Biochemist: The target is the Filamentation induced by cAMP protein Fic-like C-terminal domain-containing protein from Eubacteriales: MRLRFKRLVTCSWKSVFHWLPVETLIHERQNEYYEVLAVADKAADSTAFIEFMLRVIRDALRELIQTEQVREQVTEQVQRLMMALGSETLSAKELLERLRLKHRPTLSNNYLRPALELGLIEMTVPDKPNSSRQKYRAIKNIT

The starting nanobody, numbered sequentially like the target, is: DVQLQASGGGSVQAGGSLRLSCVASQNISKINNLGWYRQVPGSQRERVALILILIGNYAGSVEGRFTISRDNAKNSIYLQMNNLKPEDSAVYYCRAYEGRDYWGQGTQVTVSS

Here is the predicted structure of the unmutated complex.
Amino acid sequence: MRLRFKRLVTCSWKSVFHWLPVETLIHERQNEYYEVLAVADKAADSTAFIEFMLRVIRDALRELIQTEQVREQVTEQVQRLMMALGSETLSAKELLERLRLKHRPTLSNNYLRPALELGLIEMTVPDKPNSSRQKYRAIKNIT
Amino acid sequence: DVQLQASGGGSVQAGGSLRLSCVASQNISKINNLGWYRQVPGSQRERVALILILIGNYAGSVEGRFTISRDNAKNSIYLQMNNLKPEDSAVYYCRAYEGRDYWGQGTQVTVSS
Repeated sequence: MRLRFKRLVTCSWKSVFHWLPVETLIHERQNEYYEVLAVADKAADSTAFIEFMLRVIRDALRELIQTEQVREQVTEQVQRLMMALGSETLSAKELLERLRLKHRPTLSNNYLRPALELGLIEMTVPDKPNSSRQKYRAIKNIT
Repeated sequence: DVQLQASGGGSVQAGGSLRLSCVASQNISKINNLGWYRQVPGSQRERVALILILIGNYAGSVEGRFTISRDNAKNSIYLQMNNLKPEDSAVYYCRAYEGRDYWGQGTQVTVSS
């Protein structure tokens, strides 16, 4: 699984989204795995361990399905936006320049709004969408 | 237009719990970007929690203490806040993004030490 996601990682932000959520979930479950295994060894009973593993598998499958659903809705324009933005916080003017766009409505309608709809980016001043100080940044997945 | 009504705020001692509720005027089942934000006077409104499809996304300062959830049958989203700290005191706003931002009216949370 990890190697297949690493191959996708060479393909822009899609790899980042698949890699980060799944890896974080597995990491948290690995710590719990060792705890449940120790309990099962003490009790000489594998029932709790089997139930834990089934929950981990179910949760991993839910994460994969959700990731694929987001991937299906992401346009090429949104992909370019995520690559141009990276880990930075940029204004609309800076994004127009990096995406080589001439018109603000093109940026707004085809890049920013779809990314906001999917929850991939956020505004720094979300309660004042027309603020002259407005900037945009990617939302990190920290489940 | 989506109208959001937030409730459940109040005063609580540090270490206590509160559950915020936000009821939408229309069906939210197809809205992908729902969340809770908070604002202290003089500061910008900041993200607390988002529901992205079925995965929660949380600010680091509330990770492990807050849980966001949704109930599509009741057109509602919730924020369960546990182990509250004085730094959590703020006005809490629910939000839905569907073509534009829709905000609730806010509900005050006050945590005394």

Structural biologist: All structures and outcomes here are computed, not measured.

Biochemist: What does leucine in place of the nanobody's Tyr97, in CDR3, do?

Structural biologist: It ranks lower. Tyrosine rests against the target's helical Leu116 and Glu117. The leucine variant has no reliable pose, so its contacts are unknown.

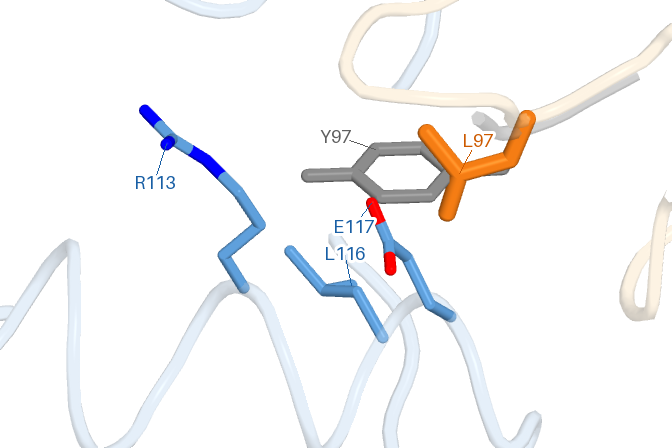
Leucine in place of Tyr97 near target Leu116 and Glu117, with the old side chain gray, the new orange and target residues blue. Here and below, any dashes link polar atoms that lie close in one sampled model; the text goes by what most predictions agree on, which may be fewer bonds.

Biochemist: And tryptophan in place of Tyr97?

Structural biologist: Predicted binding is greatly reduced. The larger ring may fit poorly in this design, but no dependable pose shows how.

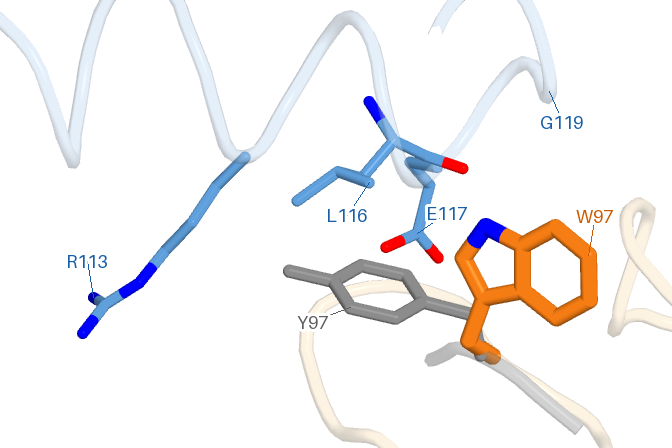
Tryptophan in place of Tyr97, overlaid on the earlier pose, near target Leu116 and Glu117.

Biochemist: Valine in place of Tyr97?

Structural biologist: The predicted effect is negative, again with an uncertain pose. Valine may be too short to cover Leu116 and Glu117. Tyrosine stays.

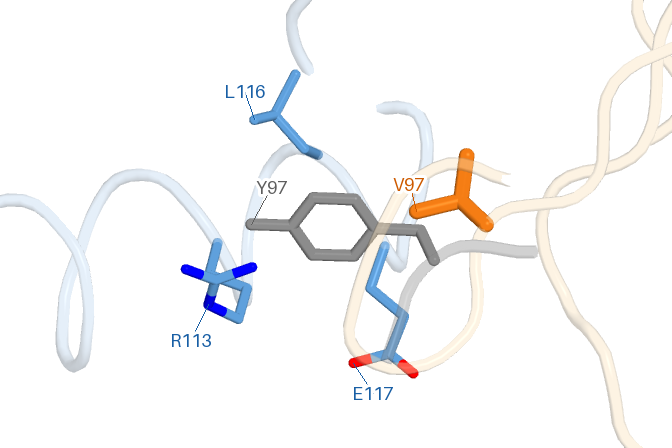
Valine in place of Tyr97 near target Leu116 and Glu117.

Biochemist: In CDR2, what about asparagine in place of Leu52?

Structural biologist: It ranks higher and becomes the baseline. Leucine only packs against the target's loop residue Gly119. Asparagine keeps that contact and adds a backbone hydrogen bond, probably because glycine leaves its main chain accessible to an amide. The binder's Leu54 also gains target Val70 and Leu120, and its Gln44 reaches Val125.

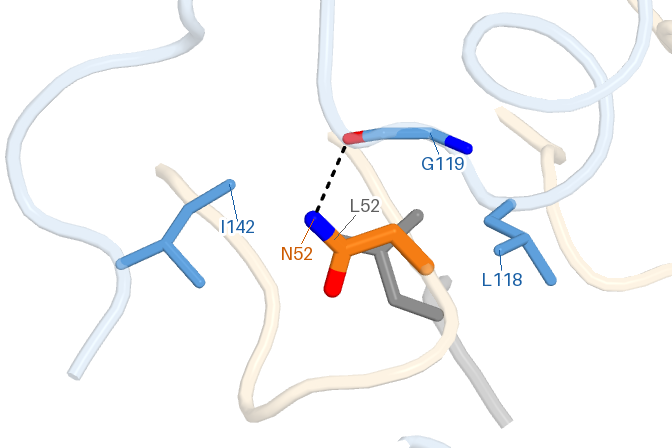
Asparagine in place of Leu52 near target Gly119.

Biochemist: Next come aspartate in place of Asn33 in CDR1, glycine in place of Leu54 and serine in place of Asp101 in CDR3.

Structural biologist: That design is much less likely to bind, by the model, and cannot be placed confidently. Asn33's hydrogen bond to the target's Leu116 backbone and Leu54's hydrophobic packing are both at risk, while Asp101 only skims the target. No single replacement can be blamed.

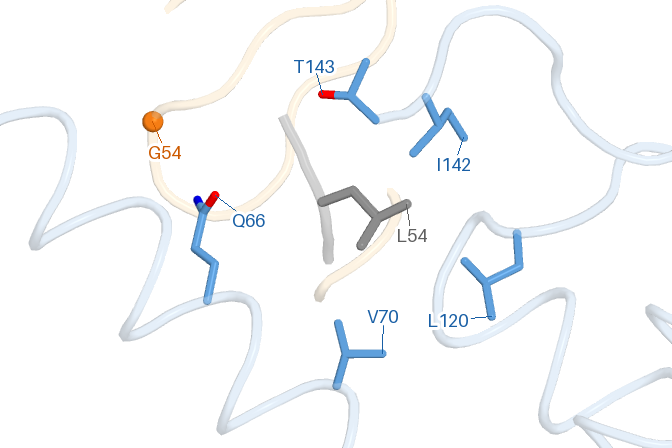
Glycine in place of Leu54, overlaid on the earlier pose, near target Val70 and Leu120.

Biochemist: How does valine in place of Glu98, in CDR3, fare?

Structural biologist: Predicted binding is improved, and valine is kept. Both residues merely graze target Glu117, and the binder's Gln44 loses Val125, so contacts don't explain the gain. Removing a negative charge near Glu117 may relieve repulsion.

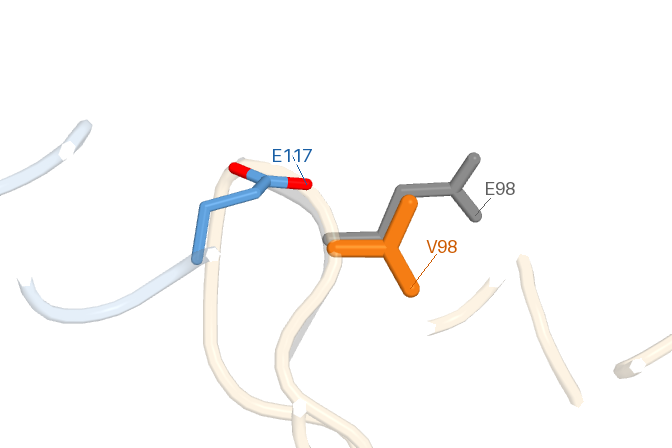
Valine in place of Glu98 near target Glu117.

Biochemist: Glycine in place of Ile55, in CDR2?

Structural biologist: The predicted effect is positive, so it joins the baseline. Isoleucine by now only brushes target Asn141, and glycine makes no lasting contact. Perhaps its backbone freedom lets the loop settle.

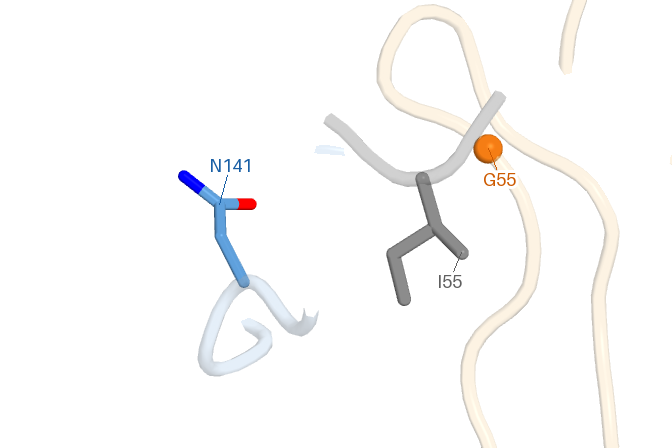
Glycine in place of Ile55 near target Asn141.

Biochemist: What about proline in place of Asn33, serine in place of Asn52 and proline in place of Gly56?

Structural biologist: Together they rank far lower. Pro33 and Ser52 still touch the target, but the hydrogen bonds to its Leu116 and Gly119 backbones disappear, as does binder Asn32's bond to Gln73. Pro56 adds a main-chain bond with target Thr143, apparently too little to compensate.

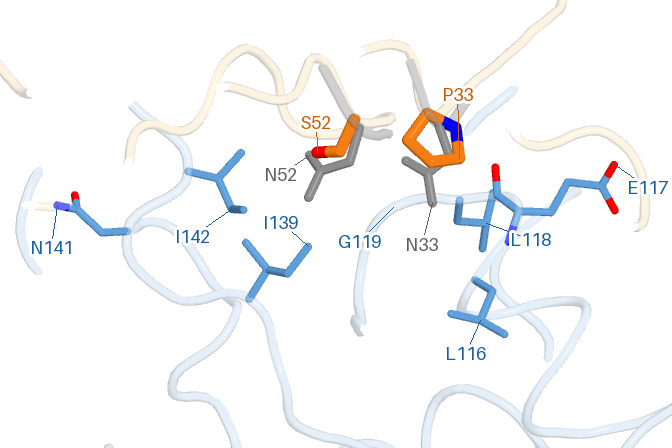
Proline in place of Asn33 and serine in place of Asn52 near target Leu116 and Gly119.

Biochemist: And proline in place of Gly56 alone?

Structural biologist: Predicted binding is essentially unchanged, and the baseline stands. Glycine has no stable contact. Now the Pro56 backbone and binder Asn52 both hydrogen-bond to target Asn141, while binder Leu50 loses Ile139. This points to the asparagine replacements as the previous trial's problem.

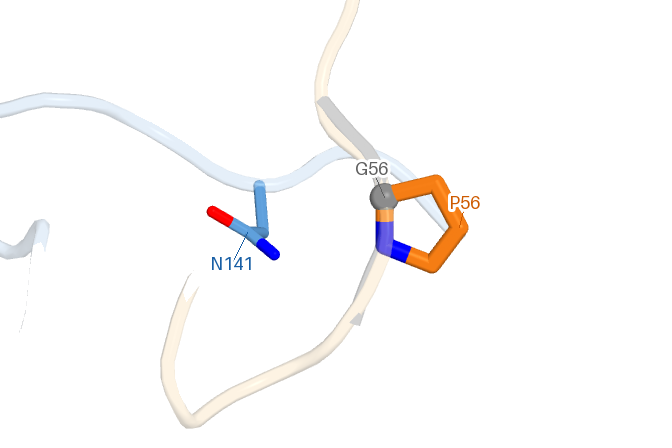
Proline in place of Gly56 near target Asn141.

Biochemist: In CDR1, tyrosine in place of Asn32?

Structural biologist: It is less likely to bind, by the model. A hydrogen bond to the target's helical Gln73 gives way to packing on Gln73 and Leu118. Binder Asn52 gains a bond to Asn141, but Leu54 loses Val70, so the bulky ring may shift the neighboring loop.

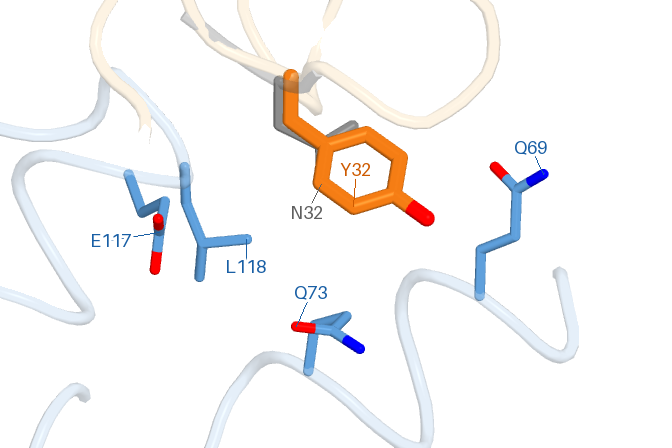
Tyrosine in place of Asn32 near target Gln73 and Leu118.

Biochemist: Now take methionine in place of Leu34 in CDR1, proline in place of Gly56 and tyrosine in place of Arg95 in CDR3.

Structural biologist: This ranks higher, and all three carry forward. Met34 and Tyr95 make no persistent target contact, much like their predecessors, while the Pro56 backbone bonds to Asn141. In the framework, Tyr37 gains a hydrogen bond to target Glu122, Arg47 packs against that glutamate, and Arg45 forms a salt bridge with Asp127. Binder Leu50 and Asn57 lose contacts with Ile139 and Lys140. Since proline alone is neutral, the others may help indirectly, but neither is isolated.

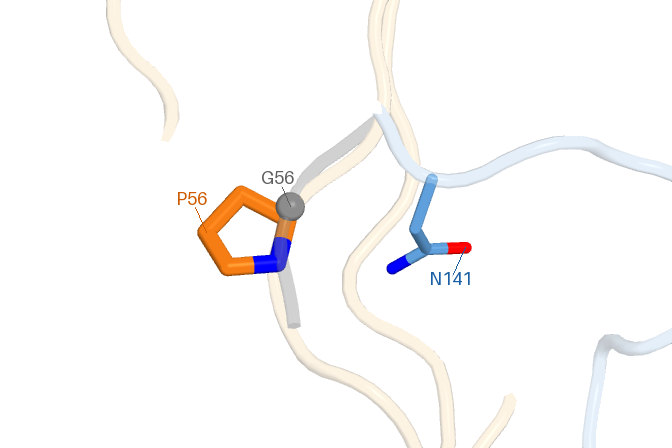
Proline in place of Gly56 near target Asn141.

Biochemist: Isoleucine in place of Leu54?

Structural biologist: It ranks about level, so leucine remains. Isoleucine keeps target Leu120 and Asn141 but gives up Val70 and a backbone hydrogen bond to Gln66. Those contacts seem dispensable here.

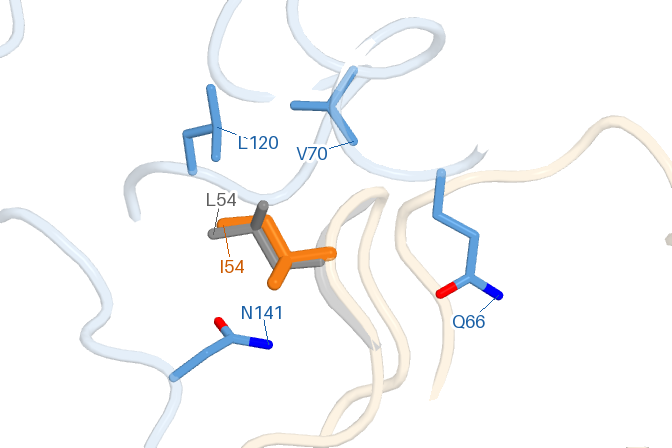
Isoleucine in place of Leu54 near target Gln66, Val70, Leu120 and Asn141.

Biochemist: Valine in place of Gly99, in CDR3?

Structural biologist: The predicted effect is neutral, and glycine stays. The backbone bond to target Glu117 survives, while valine adds packing and a backbone bond to Arg113, which binder Tyr97 now touches too. The extra contacts bring no evident benefit.

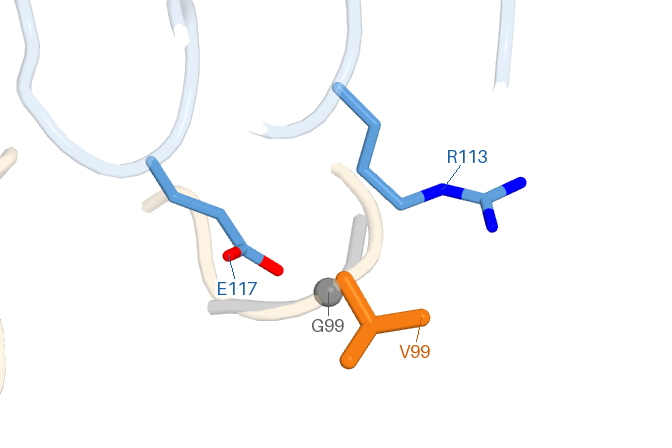
Valine in place of Gly99 near target Arg113 and Glu117.

Biochemist: How about aspartate in place of Asn52, isoleucine in place of Gly55 and serine in place of Gly99?

Structural biologist: Predicted binding is sharply reduced, with no trustworthy pose. In the baseline, Asn52 bonds to target Gly119 and Asn141, the Gly55 backbone to Asn141, and the Gly99 backbone to Glu117. Aspartate lacks asparagine's side-chain donor, and isoleucine reverses an earlier gain, so either could contribute.

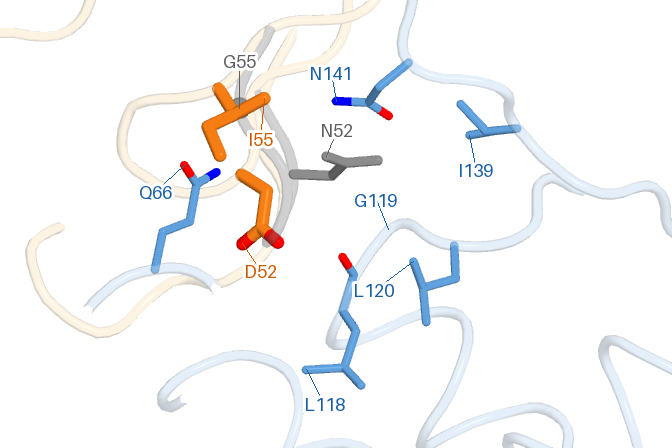
Aspartate in place of Asn52 and isoleucine in place of Gly55, overlaid on the earlier pose, near target Gly119 and Asn141.

Biochemist: Then aspartate in place of Asn32, valine in place of Leu54 and tryptophan in place of Tyr97?

Structural biologist: Predicted binding is about unchanged, leaving the baseline as it is. Asp32 keeps target Leu118 but loses the Gln73 bond, and Val54 retains only Asn141. Trp97 covers Leu116 and Glu117, hydrogen-bonds to Glu117 and reaches Met123, possibly offsetting those losses. Tryptophan's earlier penalty evidently depends on its surroundings.

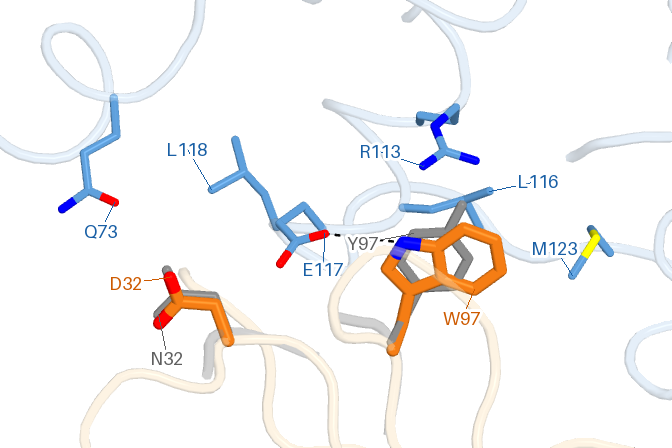
Tryptophan in place of Tyr97 and aspartate in place of Asn32 near target Gln73, Glu117, Leu118 and Met123.

Biochemist: What of valine in place of Leu50 in CDR2, phenylalanine in place of Asn52 and asparagine in place of Tyr97?

Structural biologist: The predicted effect is strongly negative. Phe52 forfeits both hydrogen bonds and hardly reaches target Leu118. Val50 loses a faint contact with Ile139, though Asn97 still meets Leu116 and Glu117. The framework's Tyr37 bond and Arg45 salt bridge also vanish. Phenylalanine is a plausible cause, but is not tried alone.

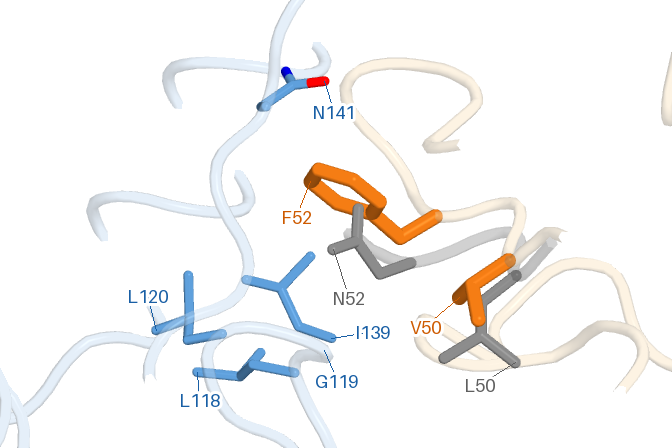
Phenylalanine in place of Asn52 and valine in place of Leu50 near target Gly119, Ile139 and Asn141.

Biochemist: And valine in place of Leu50, aspartate in place of Asn52 and alanine in place of Leu54?

Structural biologist: It ranks far lower, without a credible pose. Shortening both leucines probably removes packing, while aspartate puts a charge against the target's Gly119 backbone. Their shares cannot be separated.

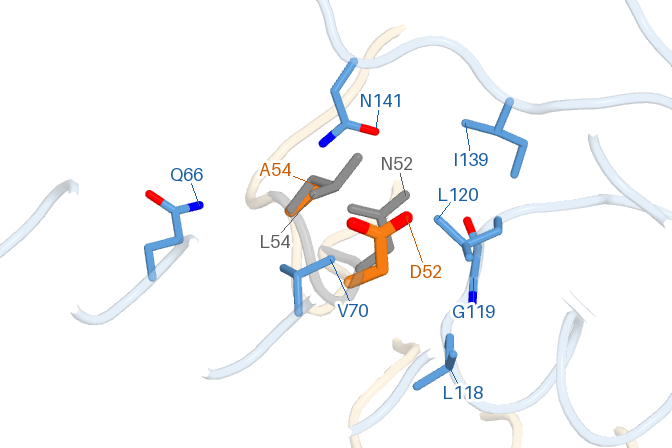
Aspartate in place of Asn52 and alanine in place of Leu54, overlaid on the earlier pose, near target Val70, Gly119 and Leu120.

Biochemist: Which design is best overall?

Structural biologist: The one carrying Met34, Asn52, Gly55, Pro56, Tyr95 and Val98, which ranks far higher than the start and has a confidently predicted interface: DVQLQASGGGSVQAGGSLRLSCVASQNISKINNMGWYRQVPGSQRERVALINILGPNYAGSVEGRFTISRDNAKNSIYLQMNNLKPEDSAVYYCYAYVGRDYWGQGTQVTVSS

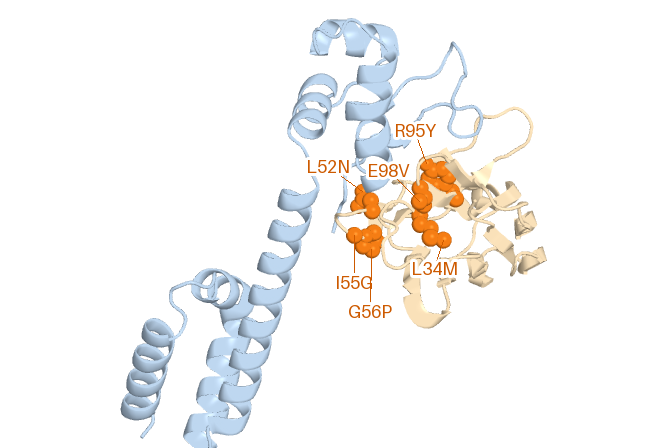
The final complex, with the target pale blue, the binder pale orange and side chains differing from the start as orange spheres.

Biochemist: So what does this target want?

Structural biologist: The predictions favor small amides at binder positions 33 and 52, bonding to the target's Leu116 and Gly119 backbones, and at 32, facing Gln73. They favor hydrophobic residues at 53 and 54 against Val70 and Leu120, glycine at 55 beside Asn141, tyrosine at 97 over Leu116 and Glu117, and valine over glutamate at 98. In the framework, Tyr37 and Arg47 meet target Glu122, Arg45 pairs with Asp127, and Trp103 covers Pro126.

They disfavor a bulky ring at 32, leucine or valine at 97 and, judging from combined replacements, losing Asn33 or Asn52 or cutting Leu54 down to alanine or glycine.